A leucine sits between an aspartate and a phenylalanine, in a short helix toward the C-terminal end of the CI repressor from Acetobacter. That repressor is our target, and our binder is a nanobody of 121 residues.

Target sequence: MKTVHEIIAEMGGTRKAARLLSLPPSTVQSWKAKGRIPAERVLEIEAASGIDRACLRPDLFGDEQKVNEGIAA

Starting nanobody: QVQLVESGGGLVQAGGSLRLSCAASGRTDSISNSGWFRQAPGKEREFVAVVDASGGDTDYAHSVKGRFTISRDNAKNTVYLQMNSLKPEDTAVYYCAVSTLTSSGSYLFYWGQGTQVTVSS

The two are predicted to dock like this:
């Protein structure tokens, strides 16, 4: 499991991540401060970084265990 | 164990509104996030909206931001999705989902059976 800091570092740091996503660096910095990638950016970051969406937001996309039979899996 | 029952789906004209409900039962005190996903025929399931246990921290997919609102009523253990300004591309089966966080830091996911939303032009 990767932290937001680790995700941004893997993208080359805050300023490079902001350039890749066409966002202000302060926006990317706010994700690091909050400790969470915005859900609306998850697919874009996956495409730019190659980091799986389940690693980016395991609380939304993780499927490590299915307790109640899931239709969507 | 958590069980989820969705309701409120149906047929609606473009520009219209629907409100989905997801009632949770069982070990509801362990739920951290509650949310909605959707899957259209021939497409991958996509994230729609999520709300935290307090009801104060929400997040939305880009495609629905500004049109959909997620909320929860903790007294009823129910989460809602208010869908406004509906478009034909919102047509999908909508699934309620909740997550619980284990002591090991892993998430366990519980899913409802889904409710169909069809938006006609």
């Amino acid at each position: 499991m990767k932290t937001v800091h680790e995700i941004i570092a893997e993208m080359g740091g805050t300023r490079k991540a902001a350039r890749l996503l066409s966002l202000p660096p302060s926006t990317v910095q706010s994700w690091k401060a909050k400790g969470r990638i915005p859900a609306e950016r998850v697919l874009e970051i996956e495409a730019a970084s190659g980091i799986d969406r389940a690693c980016l937001r395991p609380d939304l996309f993780g499927d490590e265990q299915k307790v109640n039979e899931g239709i969507a899996a | 164990q958590v069980q989820l029952v969705e309701s409120g789906g149906g047929l609606v004209q473009a520009g219209g509104s629907l409100r989905l409900s997801c009632a949770a039962s069982g070990r509801t005190d362990s739920i951290s996030n509650s949310g909605w996903f959707r899957q259209a025929p021939g497409k991958e399931r996509e994230f729609v909206a999520v709300v935290d246990a307090s009801g104060g921290d929400t997040d939305y997919a880009h495609s629905v931001k500004g049109r959909f609102t997620i909320s929860r009523d903790n007294a009823k253990n129910t989460v809602y999705l208010q869908m406004n300004s509906l478009k034909p591309e919102d047509t999908a089966v909508y699934y309620c989902a909740v997550s619980t966080l284990t002591s090991s830091g892993s998430y366990l996911f519980y899913w409802g059976q889904g409710t169909q939303v069809t938006v006609s032009s």

Positions are numbered sequentially along each chain, with no antibody numbering scheme. Every structure and every change in binding here comes from computation, not experiment. We compare each variant with the incumbent, the best design so far, beginning with a nanobody that the modelling cannot place reliably on the target.

How would you rate V to I at position 50 with D to S at position 57, both in CDR2: positive, negative or null for affinity? Prediction: negative, most likely. One mutation adds bulk and the other removes a charge, but neither design docks convincingly, so contacts cannot explain the loss.

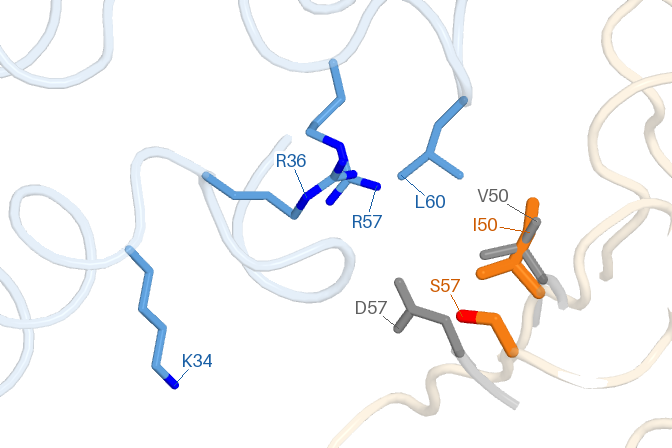
V to I at position 50 and D to S at position 57 near target R36, R57 and L60, with old side chains gray, new ones orange and target residues blue. The close-ups each come from a single predicted structure, whose polar contacts are dashed; the text goes by what most predictions agree on, which may be fewer bonds.

Is binding preserved with S to R at position 106, in CDR3? Prediction: yes, essentially preserved. The long, positive side chain leaves the placement just as uncertain, and the incumbent stays.

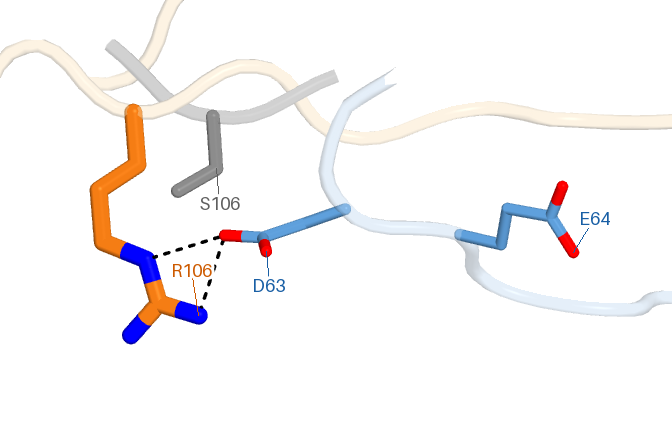
S to R at position 106, with target D63 and E64.

What is the verdict on N to T at position 33, in CDR1, with T to I at position 100, in CDR3? Prediction: detrimental. An amide and a hydroxyl give way to more hydrophobic groups, but without a reliable pose we cannot blame either mutation.

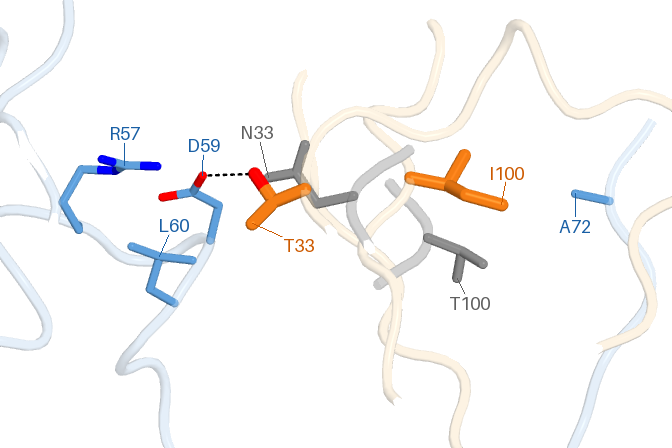
N to T at position 33 and T to I at position 100, with target R57, D59 and L60.

Would you expect N to D at position 33, with F to L at position 109 in CDR3, to help the binder engage? Prediction: no, they should hinder engagement. The variant gains a negative charge and loses an aromatic ring, and no dependable interface emerges to show which matters.

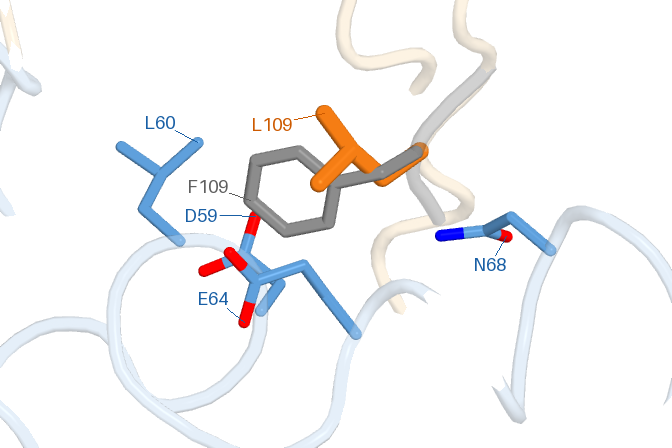
F to L at position 109, the old binder laid onto the new pose, with target D59, L60 and E64.

Could Y to W at position 110, in CDR3, cost the binder some grip? Prediction: no, the grip stays about as before. A larger aromatic does not settle the docking, so we keep the tyrosine.

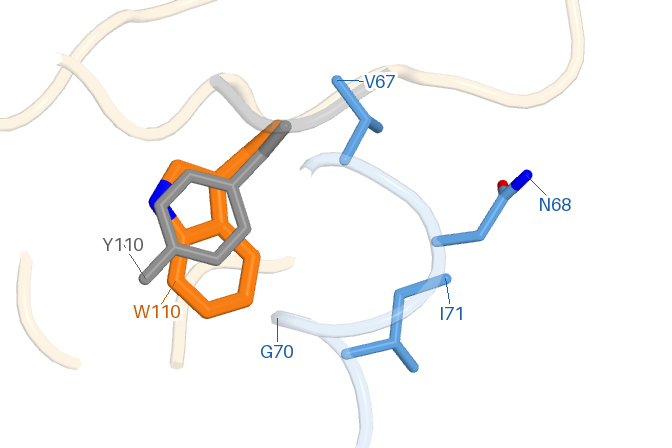
Y to W at position 110, with target V67, N68 and I71.

Are Y to I at position 107 and F to Y at position 109 together positive, negative or null for affinity? Prediction: negative, most likely. CDR3 loses one ring and gains a hydroxyl on another, with no trustworthy contacts to explain the decline.

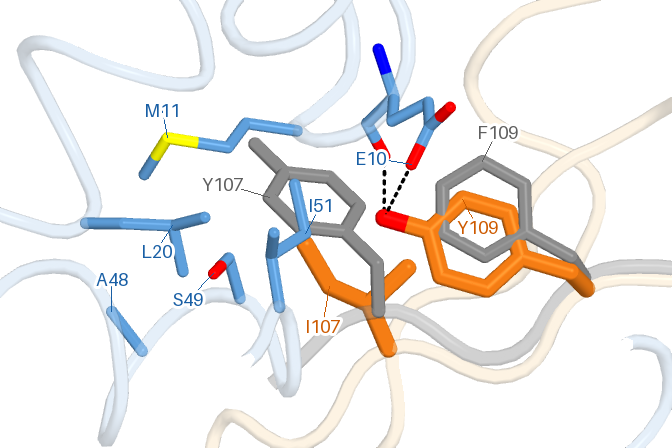
Y to I at position 107 and F to Y at position 109, the old binder laid onto the new pose, with target M11, L20 and I51.

Does binding survive L to S at position 108 with Y to F at position 110? Prediction: it is reduced. These CDR3 mutations remove a hydrophobic side chain and a ring hydroxyl, but the pose remains too doubtful to supply a reason. The starting design is still the incumbent.

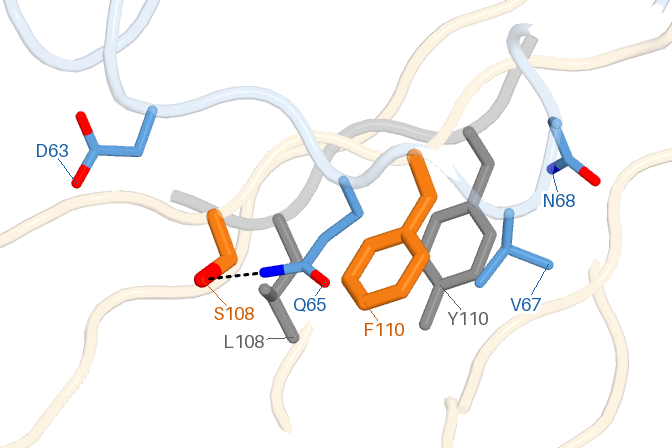
L to S at position 108 and Y to F at position 110, with target D63, Q65 and V67.

Your verdict on F to R at position 109? Prediction: beneficial. A credible pose now appears. The binder's R109 hydrogen-bonds to the backbone of target L60 and G62, lies against L60, F61 and G62, and forms a salt bridge with E64. Its own backbone pairs with that of target D63 and Q65.

Arginine probably suits this helix end because backbone carbonyls and nearby acids welcome a positive hydrogen-bond donor, which phenylalanine cannot supply. This variant becomes the incumbent.

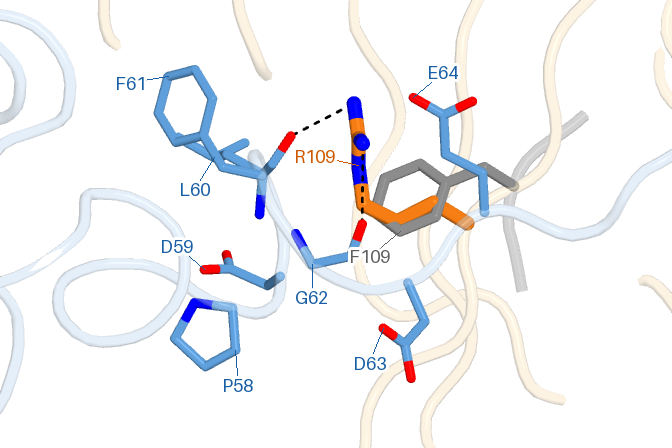
F to R at position 109, with target L60, F61, G62, D63 and E64.

Should S to R at position 106 with R to L at position 109 help engagement? Prediction: no, they should hinder it severely. The pose becomes unreliable again. The binder's S106 has no lasting contact to lose, whereas leucine cannot replace R109's side-chain hydrogen bonds or salt bridge. That makes position 109 the likelier culprit, and an added arginine nearby does not compensate.

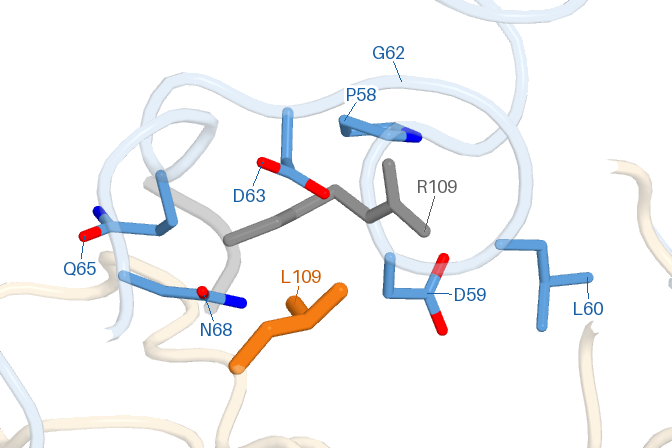
R to L at position 109, with target D59, L60, G62 and D63.

Might D to F at position 59, in CDR2, weaken the grip? Prediction: yes, it loosens greatly. The binder's aspartate rests against target A39 and hydrogen-bonds to its backbone. Phenylalanine is bulkier and cannot make that bond, which may be why the variant has no clear placement.

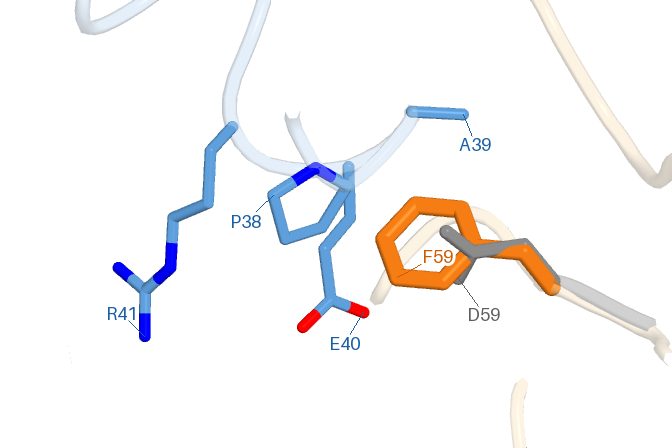
D to F at position 59, laid onto the earlier pose, with target P38, A39 and E40.

How do you rate D to E at position 59 with T to V at position 100? Prediction: strongly positive, most likely. The binder's E59 keeps both contacts with target A39, lies against R36, and adds salt bridges to R36 and R57. Binder F47 also comes to rest on target F61.

One extra methylene plausibly brings the carboxylate within reach of both arginines. Position 100 makes no lasting contact before or after, though an indirect contribution is possible. Both mutations enter the incumbent.

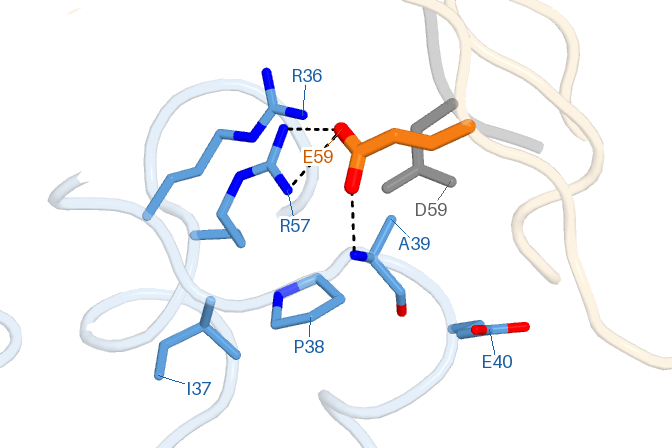
D to E at position 59, with target R36, A39 and R57.

Is binding preserved with E to Y at position 59 and L to Y at position 108? Prediction: no, it is sharply reduced. The variant no longer docks convincingly. The binder's L108 only grazes target K66, so the likelier cause is trading E59's two salt bridges for a neutral ring.

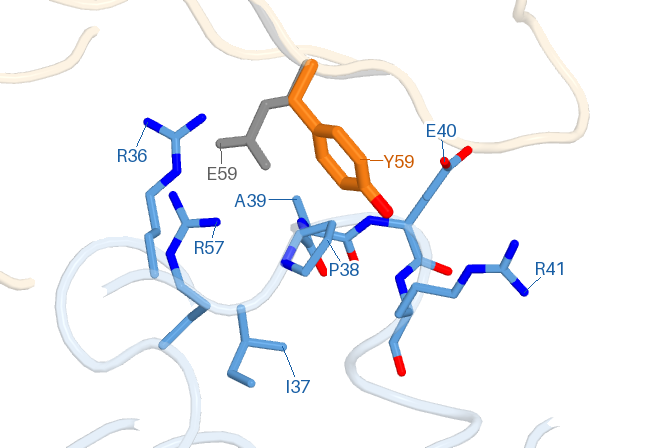
E to Y at position 59, laid onto the earlier pose, with target R36, A39 and R57.

And the verdict on N to T at position 33, this time alone? Prediction: detrimental. The binder's asparagine hydrogen-bonds to target D59, while threonine hardly reaches it. The pose moves and binder S99 settles against that aspartate, apparently without making up for the lost bond. We keep the asparagine.

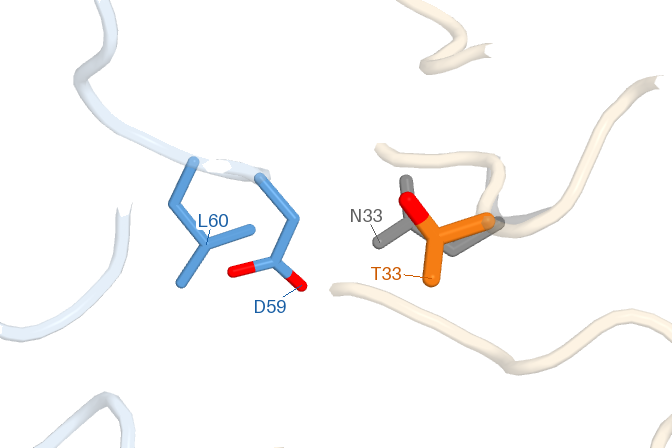
N to T at position 33, with target D59 and L60.

Would D to Q at position 57 with E to M at position 59 help the binder engage? Prediction: no, they should hinder it greatly. In the incumbent, both acids pair with target R36, and E59 also pairs with R57. Neutral replacements cannot form those salt bridges, which probably explains why no reliable pose remains, though we cannot divide the blame.

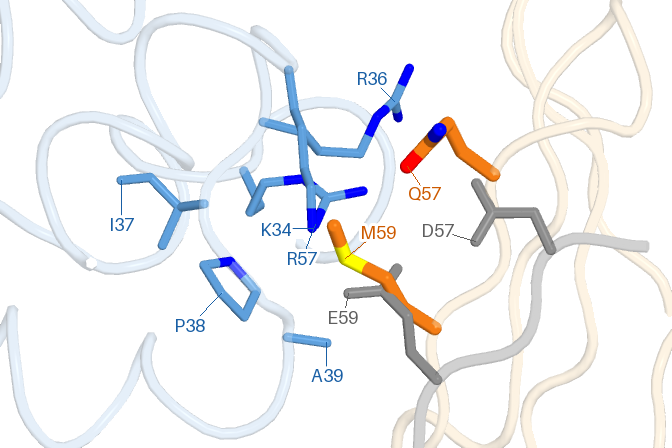
D to Q at position 57 and E to M at position 59, with target K34, R36 and R57.

Could E to D at position 59, with S to I at position 104 in CDR3, cost some grip? Prediction: yes, it loosens a great deal. The binder's aspartate holds target A39 and R57 but loses R36, and binder R109 slips off target G62. Position 104 makes no lasting contact either way. Although the mutations are not separated, this suggests that the acid's length matters as well as its charge.

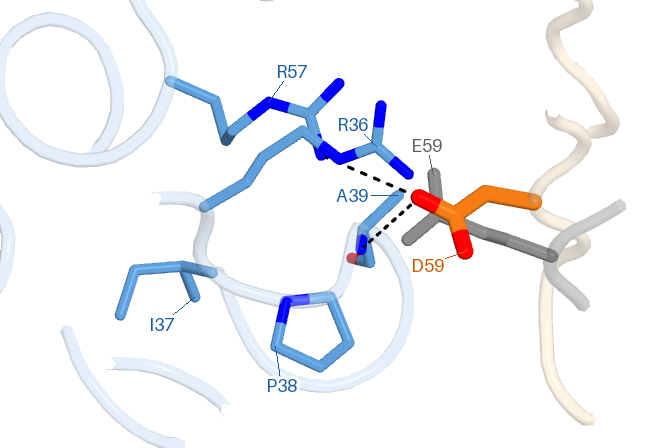
E to D at position 59, with target R36, A39 and R57.

Is G to D at position 56, in CDR2, positive, negative or null for affinity? Prediction: null, most likely. Neither residue engages the target steadily. Binder Y107 picks up a contact with target M1 to no evident benefit, and the incumbent stays.

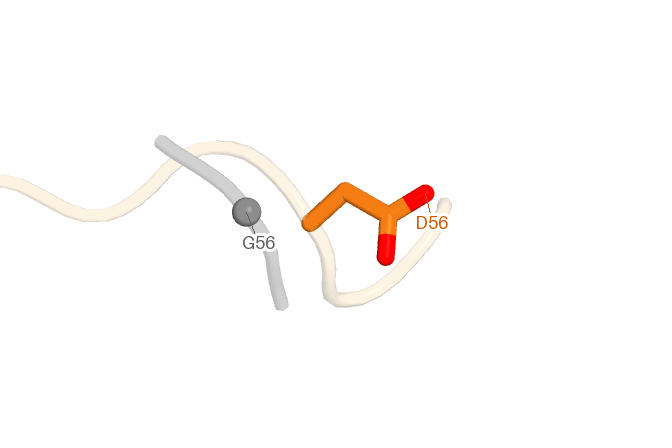
G to D at position 56, with no target residue close enough to draw.

Is binding preserved when G to D at position 56 comes with L to Q at position 108? Prediction: preserved and improved. Neither new side chain holds the target, and the binder's faint contact from position 108 to target K66 disappears. The pose shifts, however: binder R109 leaves target G62 and gains a salt bridge to D63, which binder W111 now hydrogen-bonds as well.

Since the aspartate alone changes little, the glutamine seems to make the difference, at least in its company, perhaps by letting CDR3 settle differently. Both are carried forward.

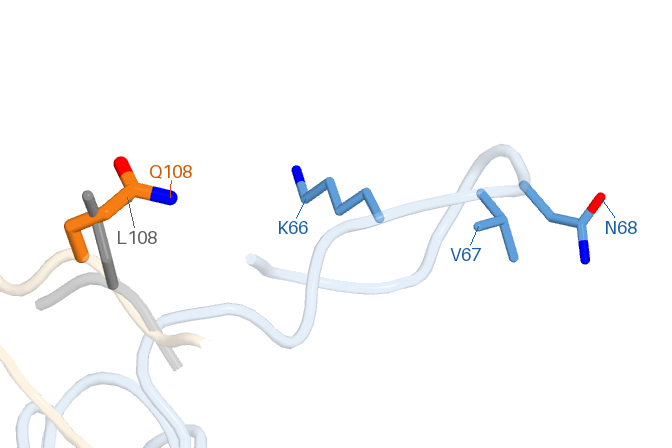
L to Q at position 108, with target K66, V67 and N68.

What verdict would you give S to K at position 106 with R to I at position 109? Prediction: highly detrimental. Position 106 makes no lasting contact with either side chain. Isoleucine merely brushes target P58, D59, G62 and K66, giving up arginine's backbone hydrogen bonds and its salt bridge to D63.

As the pose moves, binder F47 loses target F61 and binder W111 loses target D63. New contacts from binder D57 to target K34 and binder S99 to target D59 evidently fall short. Losing the arginine is again the likelier cause.

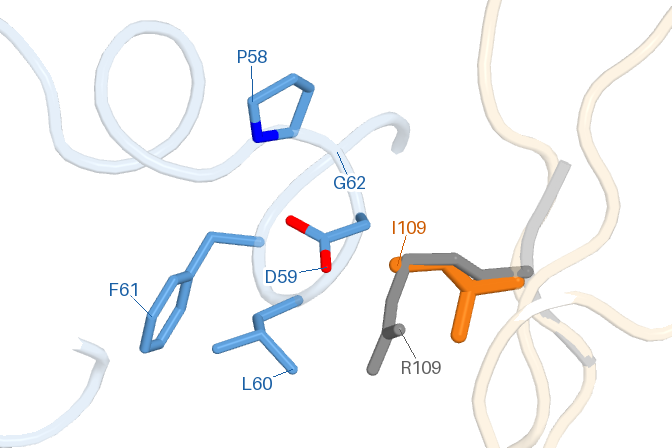
R to I at position 109, the old binder laid onto the new pose, with target P58, D59, L60 and G62.

The best design overall is therefore the incumbent, predicted to bind far better than the start and with a confidently modelled interface. It carries G to D at position 56, D to E at position 59, T to V at position 100, L to Q at position 108 and F to R at position 109.

Final nanobody: QVQLVESGGGLVQAGGSLRLSCAASGRTDSISNSGWFRQAPGKEREFVAVVDASGDDTEYAHSVKGRFTISRDNAKNTVYLQMNSLKPEDTAVYYCAVSVLTSSGSYQRYWGQGTQVTVSS

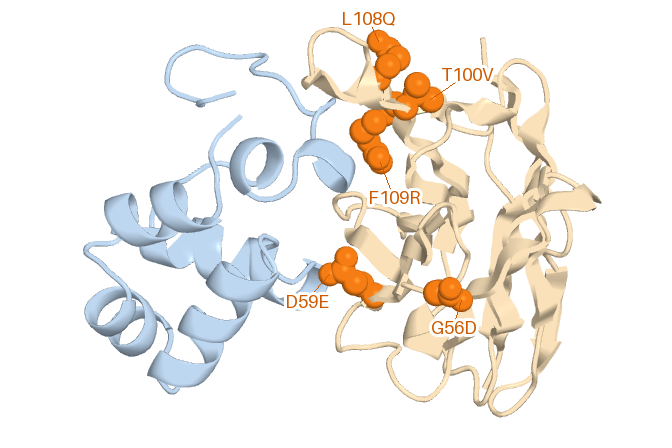
The whole final complex, with the target pale blue, the binder pale orange and side chains that differ from the start as orange spheres.

So what does this target want? The predictions favor a hydrophobic center ringed by matched charges. Our opening leucine, target L60, is covered by binder F37, V50 and F47, the last also touching target A39 and F61. On one flank, they favor glutamate at binder position 59, long enough to reach target R36 and R57 while bonding to the A39 backbone, with binder D57 also pairing with R36. On the other, they favor arginine at binder position 109, bonding to the backbone of target D59 and L60 and pairing with D63, assisted by binder W111.

Target D59 also takes hydrogen bonds from binder N33 and S99, and binder Y107 lies against it and P58. Framework E44 and K65 add salt bridges to target R53 and E40, respectively, though neither is tested by mutation.

The predictions argue against hydrophobic or aromatic side chains at binder positions 59 and 109, against shortening the acid at 59, and against threonine at 33. At position 108 they lean toward polar glutamine over leucine, probably for an indirect effect on the pose.